# Shaping a minibinder against a Geobacillus PemK/MazF toxin

A phenylalanine near the end of the target chain lies surrounded by four side chains from a single binder helix. It belongs to a type II toxin-antitoxin system PemK/MazF family toxin from Geobacillus, and the helix belongs to a 74-residue minibinder. All structures and binding effects here are computed rather than measured, so they may be mistaken.

The target: MNVKPGDIYDVYFGFEDQPGGKFRPVLIVEIEHNIAAAVAIKITSKGPKAPPTIHDQYRIEIQYYQEAGLTKKPWARCEKFRVFPLFVFNETNKRGTLHPDDFERVYSEYCKLRFFE

The starting binder: DDEDDDEGAAGASEEEREIAAKYKRILRLQREAIRAFFRRVAAANPGLSLDELIRSNRGTVRSIRIAVLRAALQ

Predicted complex (target, then binder):
């Protein structure tokens, strides 16, 4: 498996307070091969609220989304990052790879959140 | 988008939870080391935006992540 930062996968997310879950796209931002794990950011088709809440502060619009394998206009929720084992990522659940310009903006915002706040 | 959305760690398999817990400590140590690095670099470069600081130091950040990971695994 050749998972790299910028790759987008559909992963299963369980609902927090009830049975079940659904698949959601996530963007790989960091990989730690020595422990077979990655950090990934949730991608959503839901834009910021009007008026924006504090949770919209880290929502980054993805511009080149069709070539990245996304069908609806998406935002990266840079505050919604999770650790995933690498075994959940395979060829059958890969959506595509984020355009470098979009990745740069998303990664930069993720870094601001994680390392400057 | 509503903030009571349908995602989170709930419903994760036991294996996923074990990996997340193991990695959480390493993530914390990496975060602390990288925050300290960026505080120093930002102080030394007050004219640079955060975007410029992050872009210019991706290699160093990667090196810090690797160094912290190696120390944590010893």
């Amino acid at each position: 498996m050749n998972v790299k930062p910028g790759d987008i996968y559909d992963v299963y997310f369980g609902f927090e307070d009830q049975p079940g879950g659904k698949f959601r796209p996530v963007l790989i931002v960091e990989i730690e091969h020595n422990i077979a794990a990655a950090v990934a950011i949730k991608i959503t088709s839901k834009g910021p609220k009007a008026p924006p809440t504090i949770h919209d502060q880290y929502r980054i619009e993805i511009q080149y989304y069709q070539e990245a394998g996304l069908t609806k206009k998406p935002w990266a929720r840079c505050e919604k990052f999770r650790v995933f084992p690498l075994f959940v990522f395979n060829e059958t659940n890969k959506r595509g790879t984020l355009h470098p310009d979009d990745f740069e903006r998303v990664y930069s915002e993720y870094c601001k959140l994680r390392f400057f706040e | 988008d509503d903030e009571d959305d349908d995602e989170g760690a709930a419903g994760a398999s036991e294996e996923e939870r074990e990996i997340a817990a193991k990695y959480k400590r390493i993530l914390r140590l990496q975060r602390e080391a990288i925050r300290a690095f960026f505080r120093r670099v930002a102080a030394a470069n007050p004219g640079l935006s955060l975007d410029e600081l992050i872009r210019s130091n991706r290699g160093t950040v990667r090196s810090i992540r690797i160094a912290v990971l190696r120390a944590a695994l010893q």

That phenylalanine is target F115, and around it sit binder R31, I34, R35 and F38, all in helix 1. Earlier in the same helix, Y23 lies across the target's strands. Helix 2 adds salt bridges and nonpolar contacts, while an acidic N-terminal loop reaches toward basic target residues. Each mutant is compared with the parent, meaning the best design so far.

1. If the binder carried D5Y and Y23N, would it bind more strongly? No, binding is predicted to weaken. Binder D5, in the loop, has no lasting partner, but Y23 hydrogen-bonds to target E32 and covers I35, A37, V39 and V83. The mutant cannot be placed reliably on the target. Trading that broad ring for a small amide is the likelier cause, though the two substitutions are not tested separately.

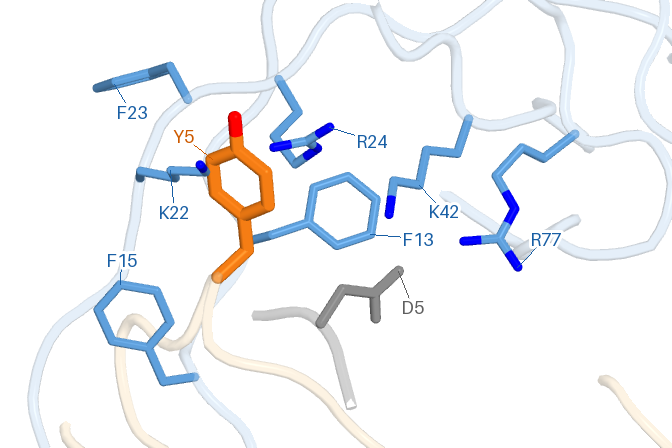
D5Y laid onto the parent's pose near target F13, F15 and R24, with the old side chain gray, the new one orange and target residues blue. Dashes in these pictures mark polar contacts in a single prediction; the text counts only contacts that most of the models share.

2. Which way does affinity move with E15L and D51S? Downward, in the prediction. In the parent, E15 of helix 1 rests against target F87, while D51 of helix 2 hydrogen-bonds to target S108 and pairs with K112. Serine has no charge to sustain that salt bridge, which may matter, but the mutant's placement is too uncertain to blame either change.

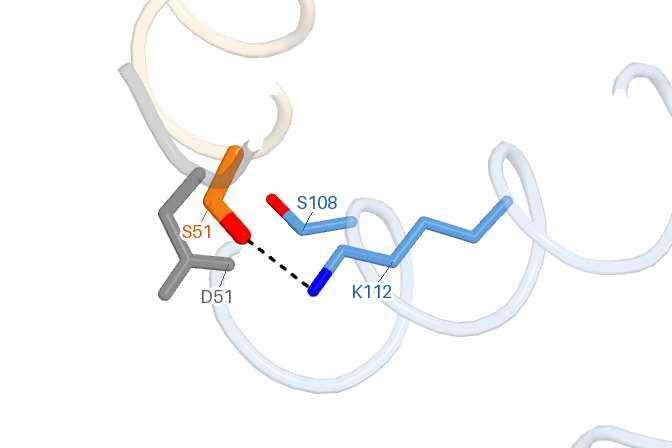
D51S beside target S108 and K112.

3. Is it correct to say that E16D outperforms the parent? No, its predicted binding is far worse. Binder E16, in helix 1, leans on target P85, and with aspartate no dependable binding arrangement emerges. Aspartate keeps the charge but is one carbon shorter and less comfortable in a helix, so lost reach or a less stable helix could be responsible.

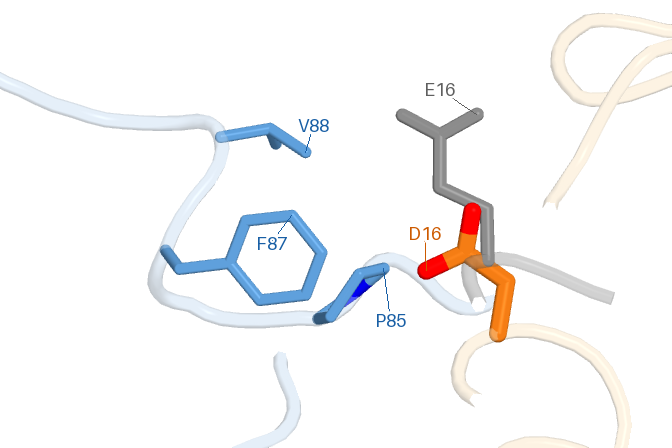
E16D with target P85, F87 and V88.

4. Does the F38Y mutant bind less or more avidly than the parent? More avidly, by prediction, and F38Y is carried forward. Either ring sits against target F115 and F116, so tyrosine preserves the aromatic contact while adding a hydroxyl. Elsewhere, binder R35 gains a hydrogen bond to the F115 backbone and binder D4 engages target R24 and K42, while binder E3 and I54 let go of target R77 and S108, respectively. The hydroxyl has no evident partner, so the benefit may be indirect.

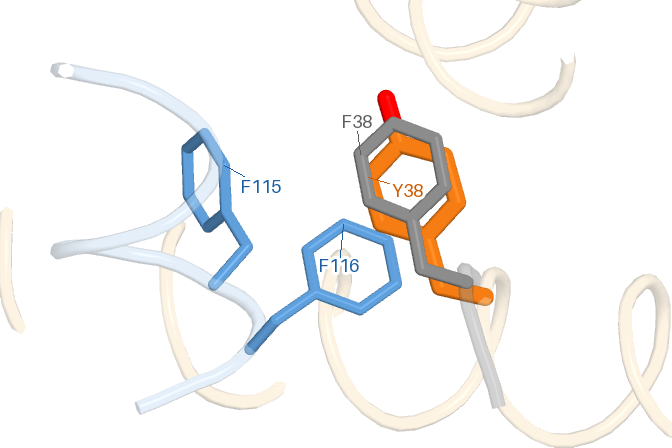
F38Y with target F115 and F116.

5. With Y23I and I34L, does the binder become less sticky? Yes, it is predicted to be far less sticky. The parent's Y23 spans six target residues, including A37, V39 and V83, and its I34 touches target F115. The mutant has no trustworthy docked structure. Both replacements tried at position 23 remove the ring, suggesting that this surface favors a broad aromatic group, although each comes with a second substitution.

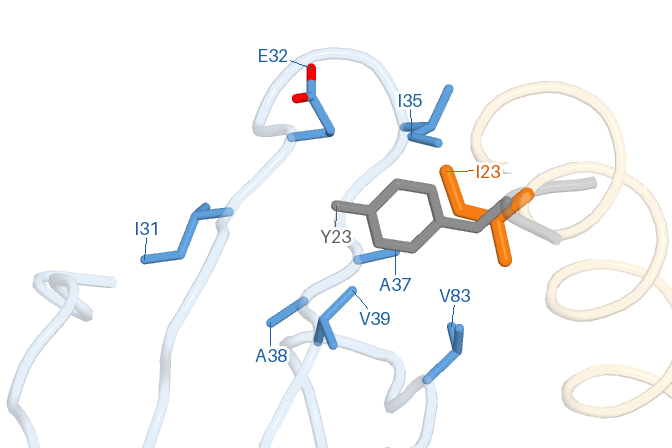
Y23I laid onto the parent's pose, among target E32, I35, A37, V39 and V83.

6. Would L27G strengthen binding? No, it is expected to weaken it instead. Binder L27, in helix 1, nestles against target V39 and R114 and makes a backbone hydrogen bond with the latter. Glycine holds no persistent contact, and the binder docks differently. Removing the leucine probably costs both nonpolar packing and helix rigidity.

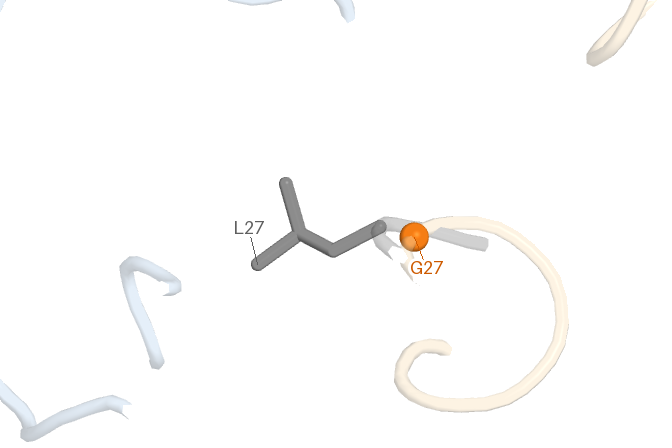
L27G with the parent laid onto the new pose and no target residue close enough to draw.

7. Where does affinity go with E3D? Nowhere much; the computed value stays put. Binder E3 only grazes target R24 and K46, and D3 similarly brushes K46 and R77. Binder D4 loses its links to target R24 and K42, while binder L69 picks up target N34. Exchanging one loosely engaged acid for another seems to matter little, and the parent stays.

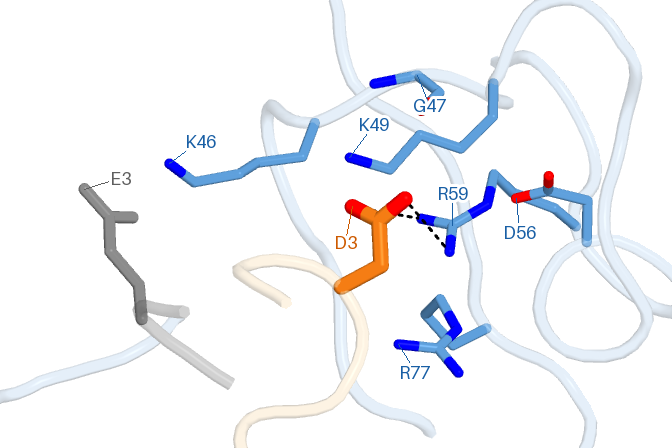
E3D near target K46, R59 and R77, with the parent laid onto the new pose.

8. Is it fair to say that Q30E with I34W beats the parent? No, it is predicted to underperform. In helix 1, binder E30 turns a glancing contact with target R114 into a salt bridge and meets F115, while W34 reaches target F116 as well as F115. Other contacts appear too, but binder L27 loses target V39 and its hydrogen bond with R114, and binder D4 loses target R24. The new interactions may come at the expense of better ones.

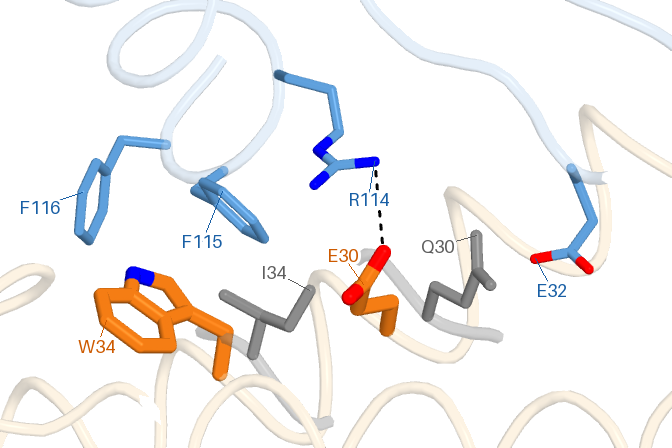
Q30E and I34W with target E32, R114, F115 and F116.

9. Does the mutant with E7D and R65F bind less or more avidly? Far less avidly, the prediction says. The parent's E7, in the loop, forms salt bridges with target R24 and K42. Its R65, in helix 2, pairs with target E30 and E32 and hydrogen-bonds to the I31 backbone. The mutant's position is unresolved. Phenylalanine looks poorly suited to that acidic patch, but the shorter acid in the loop may contribute too.

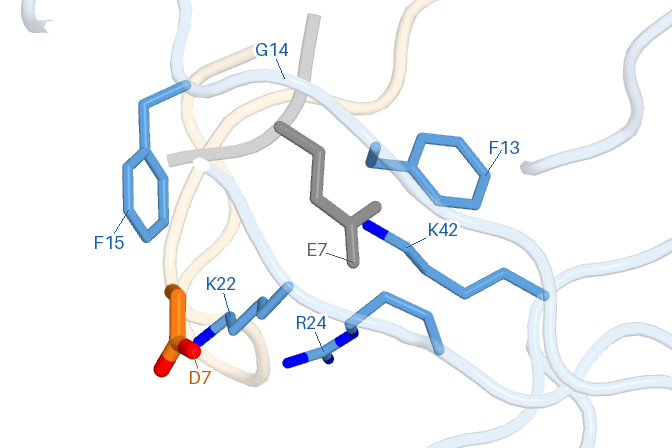
E7D laid onto the parent's pose near target F13, R24 and K42.

10. Does I26V make the binder less sticky? No, it is modelled as about equally sticky. Binder I26, in helix 1, touches target I35, and the smaller valine gives up that contact. In the loop, binder D5 gains a salt bridge to target K42 as D4 loses one to target R24. The contact at position 26 appears dispensable, or its loss is offset. The parent is kept.

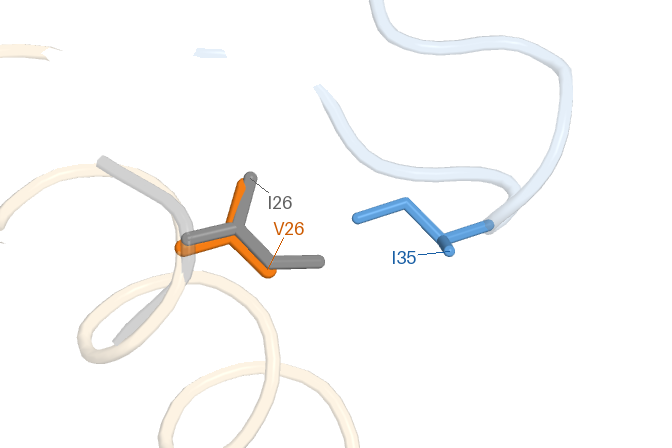
I26V beside target I35.

11. If the binder carried D2N and E3I, would binding get stronger? Yes, it is predicted to, and both are carried forward. Previously, binder D2 has no regular partner and E3 merely skims the target. Now N2 and I3 both lie against target F81, and I3 also meets R114. Binder D4 releases target R24 and K42, while binder L69 gains target E32. The loop seems to profit from trading charge for packing, though neither substitution can claim the credit alone.

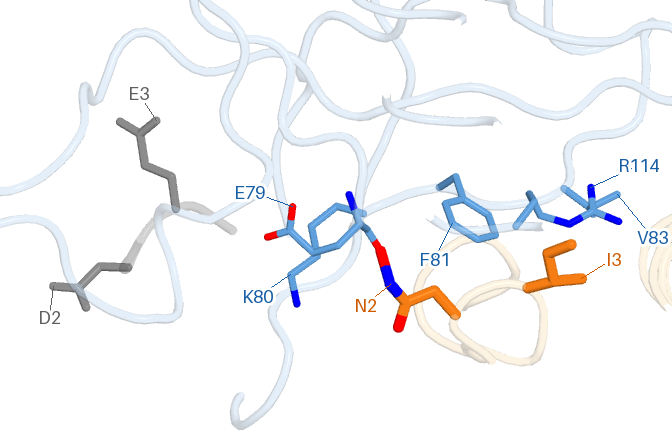
D2N and E3I near target E79, F81 and R114, with the parent laid onto the new pose.

12. In which direction do I34F and R55Y move affinity? Sharply downward, as computed. The parent's I34 sits against target F115, and R55 in helix 2 has only a faint contact with target E104. No convincing complex emerges for the mutant. Leucine, tryptophan and phenylalanine at position 34 all appear in poorer mutants, hinting that isoleucine's shape fits here, but none is tested alone.

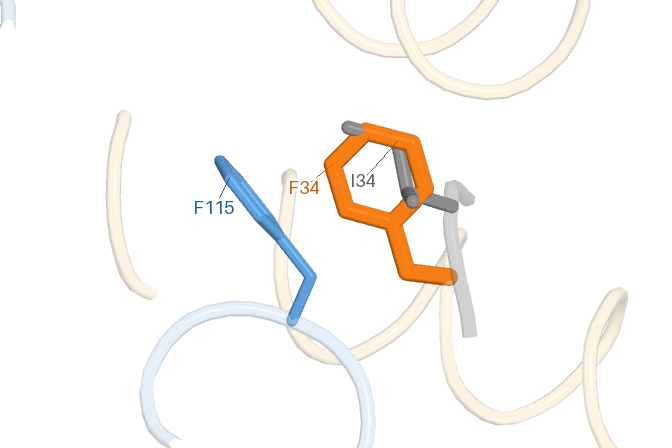
I34F beside target F115.

13. Can we say that E16K with R31G outperforms the parent? No, its predicted binding falls far short. Binder K16 keeps the contacts that E16 makes with target P85 and F87. Binder R31, however, lies along target R114 and F115 and hydrogen-bonds to the backbones of R114 and E117, whereas glycine hardly reaches the surface. That loss is the more visible explanation, although reversing the charge at position 16 could also hurt.

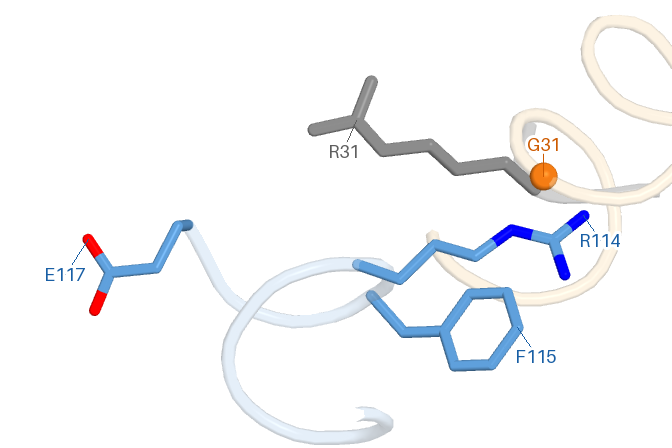
R31G with target R114, F115 and E117.

14. Is the I19A mutant a less or more avid binder? Less avid, by prediction. From helix 1, I19 bridges target P85 and F87, while alanine reaches only P85. This nonpolar patch apparently rewards a side chain large enough to cover both rings.

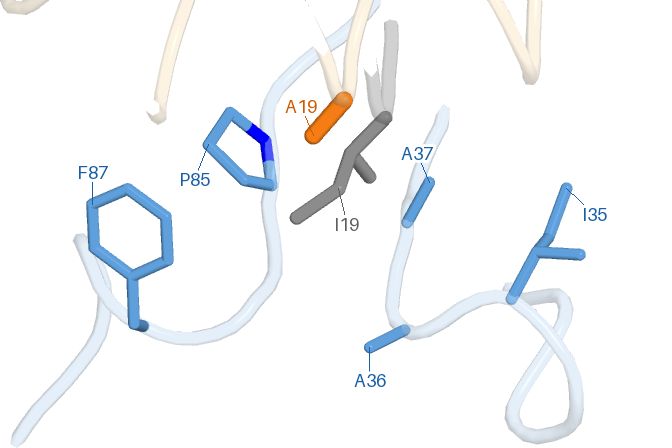
I19A with target I35, P85 and F87.

15. With G8D, does the binder lose stickiness? Probably, though the prediction leaves some doubt. Binder G8, in the loop, lightly brushes target F13 and R82. Aspartate retains only a marginal contact with R82 and forms no salt bridge. The contacts explain little, but the loop may benefit from glycine's flexibility. The parent stays.

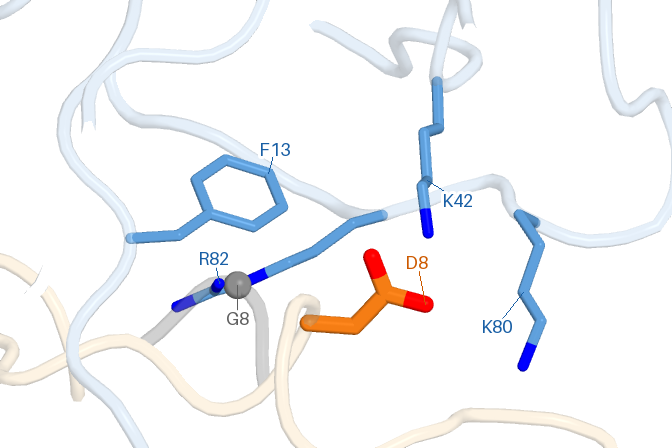
G8D near target F13 and R82, with the parent laid onto the new pose.

16. Would E7D on its own tighten binding? No, the modelled binding weakens. In the current parent, binder E7 lies against target R82 and the like-charged target E16. Aspartate leaves that acid and forms a salt bridge with R82, which looks favorable, so local contacts do not explain the result. Binder K22 does lose its contact with target I35, a possible cost farther away.

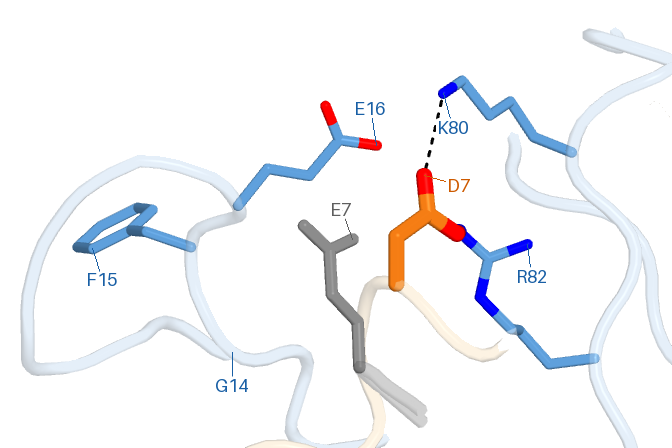
E7D with target F15, E16, K80 and R82.

17. Which way does K22I shift affinity? Downward, according to the prediction. Binder K22, in helix 1, rests on target I35, and isoleucine fails to keep that contact. Lysine's long hydrocarbon stem can serve as a packing surface, and a shorter, branched side chain may lack the reach despite being more hydrophobic.

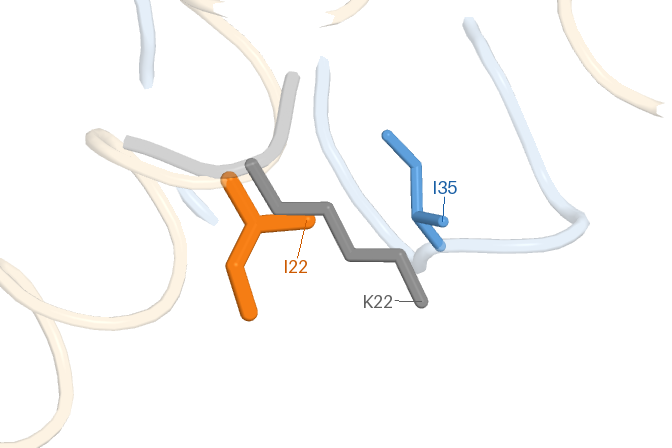
K22I beside target I35.

18. Is it correct that A20V outperforms the parent? Yes, it is predicted to bind better, and the substitution is kept. Both alanine and valine at this helix 1 position contact target V83. With no new partner appearing, the likely explanation is that two extra methyl groups fill the existing space more snugly.

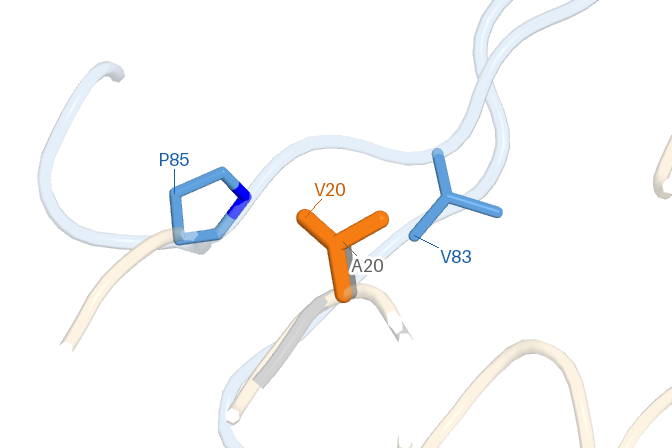
A20V with target V83 and P85.

The best design overall combines D2N, E3I, A20V and F38Y. Its predicted binding is far better than that of the starting binder, and its interface is modelled with confidence.

The final sequence: DNIDDDEGAAGASEEEREIVAKYKRILRLQREAIRAFYRRVAAANPGLSLDELIRSNRGTVRSIRIAVLRAALQ

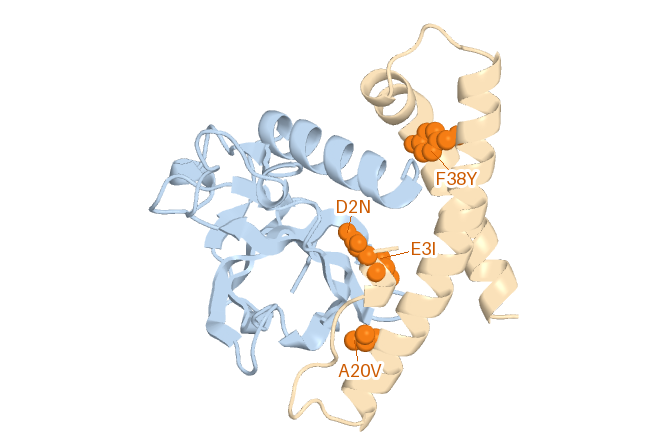
The whole final complex, with the target pale blue, the binder pale orange and the side chains that differ from the start as orange spheres.

## What this target wants from a binder

The predictions favor a helix that lays well-fitted side chains along the target's nonpolar surface. On the binder, that means a broad aromatic at 23 over the target's strands, leucine at 27 against target V39, isoleucine at 19 across target P85 and F87, and valine at 20 on target V83. Long charged side chains pack too, as binder E16 does on target P85 and binder K22 on target I35.

Around target F115 and F116, the favored binder has I34 and Y38, with R31 and R35 hydrogen-bonding to the target backbone. Helix 2 retains complementary charges, D51 for target K112 and R65 for target E30, though neither is tested alone. At the binder's tip, N2 and I3 together are preferred over two acids and settle against target F81.

The predictions argue against shortening binder positions 7, 16, 19 or 22, putting glycine into the contact face of helix 1, and, less certainly, placing large aromatics at 34. An added salt bridge is no guarantee of improvement. Within the helices, the predicted gains come from slightly enlarging side chains that already touch the target.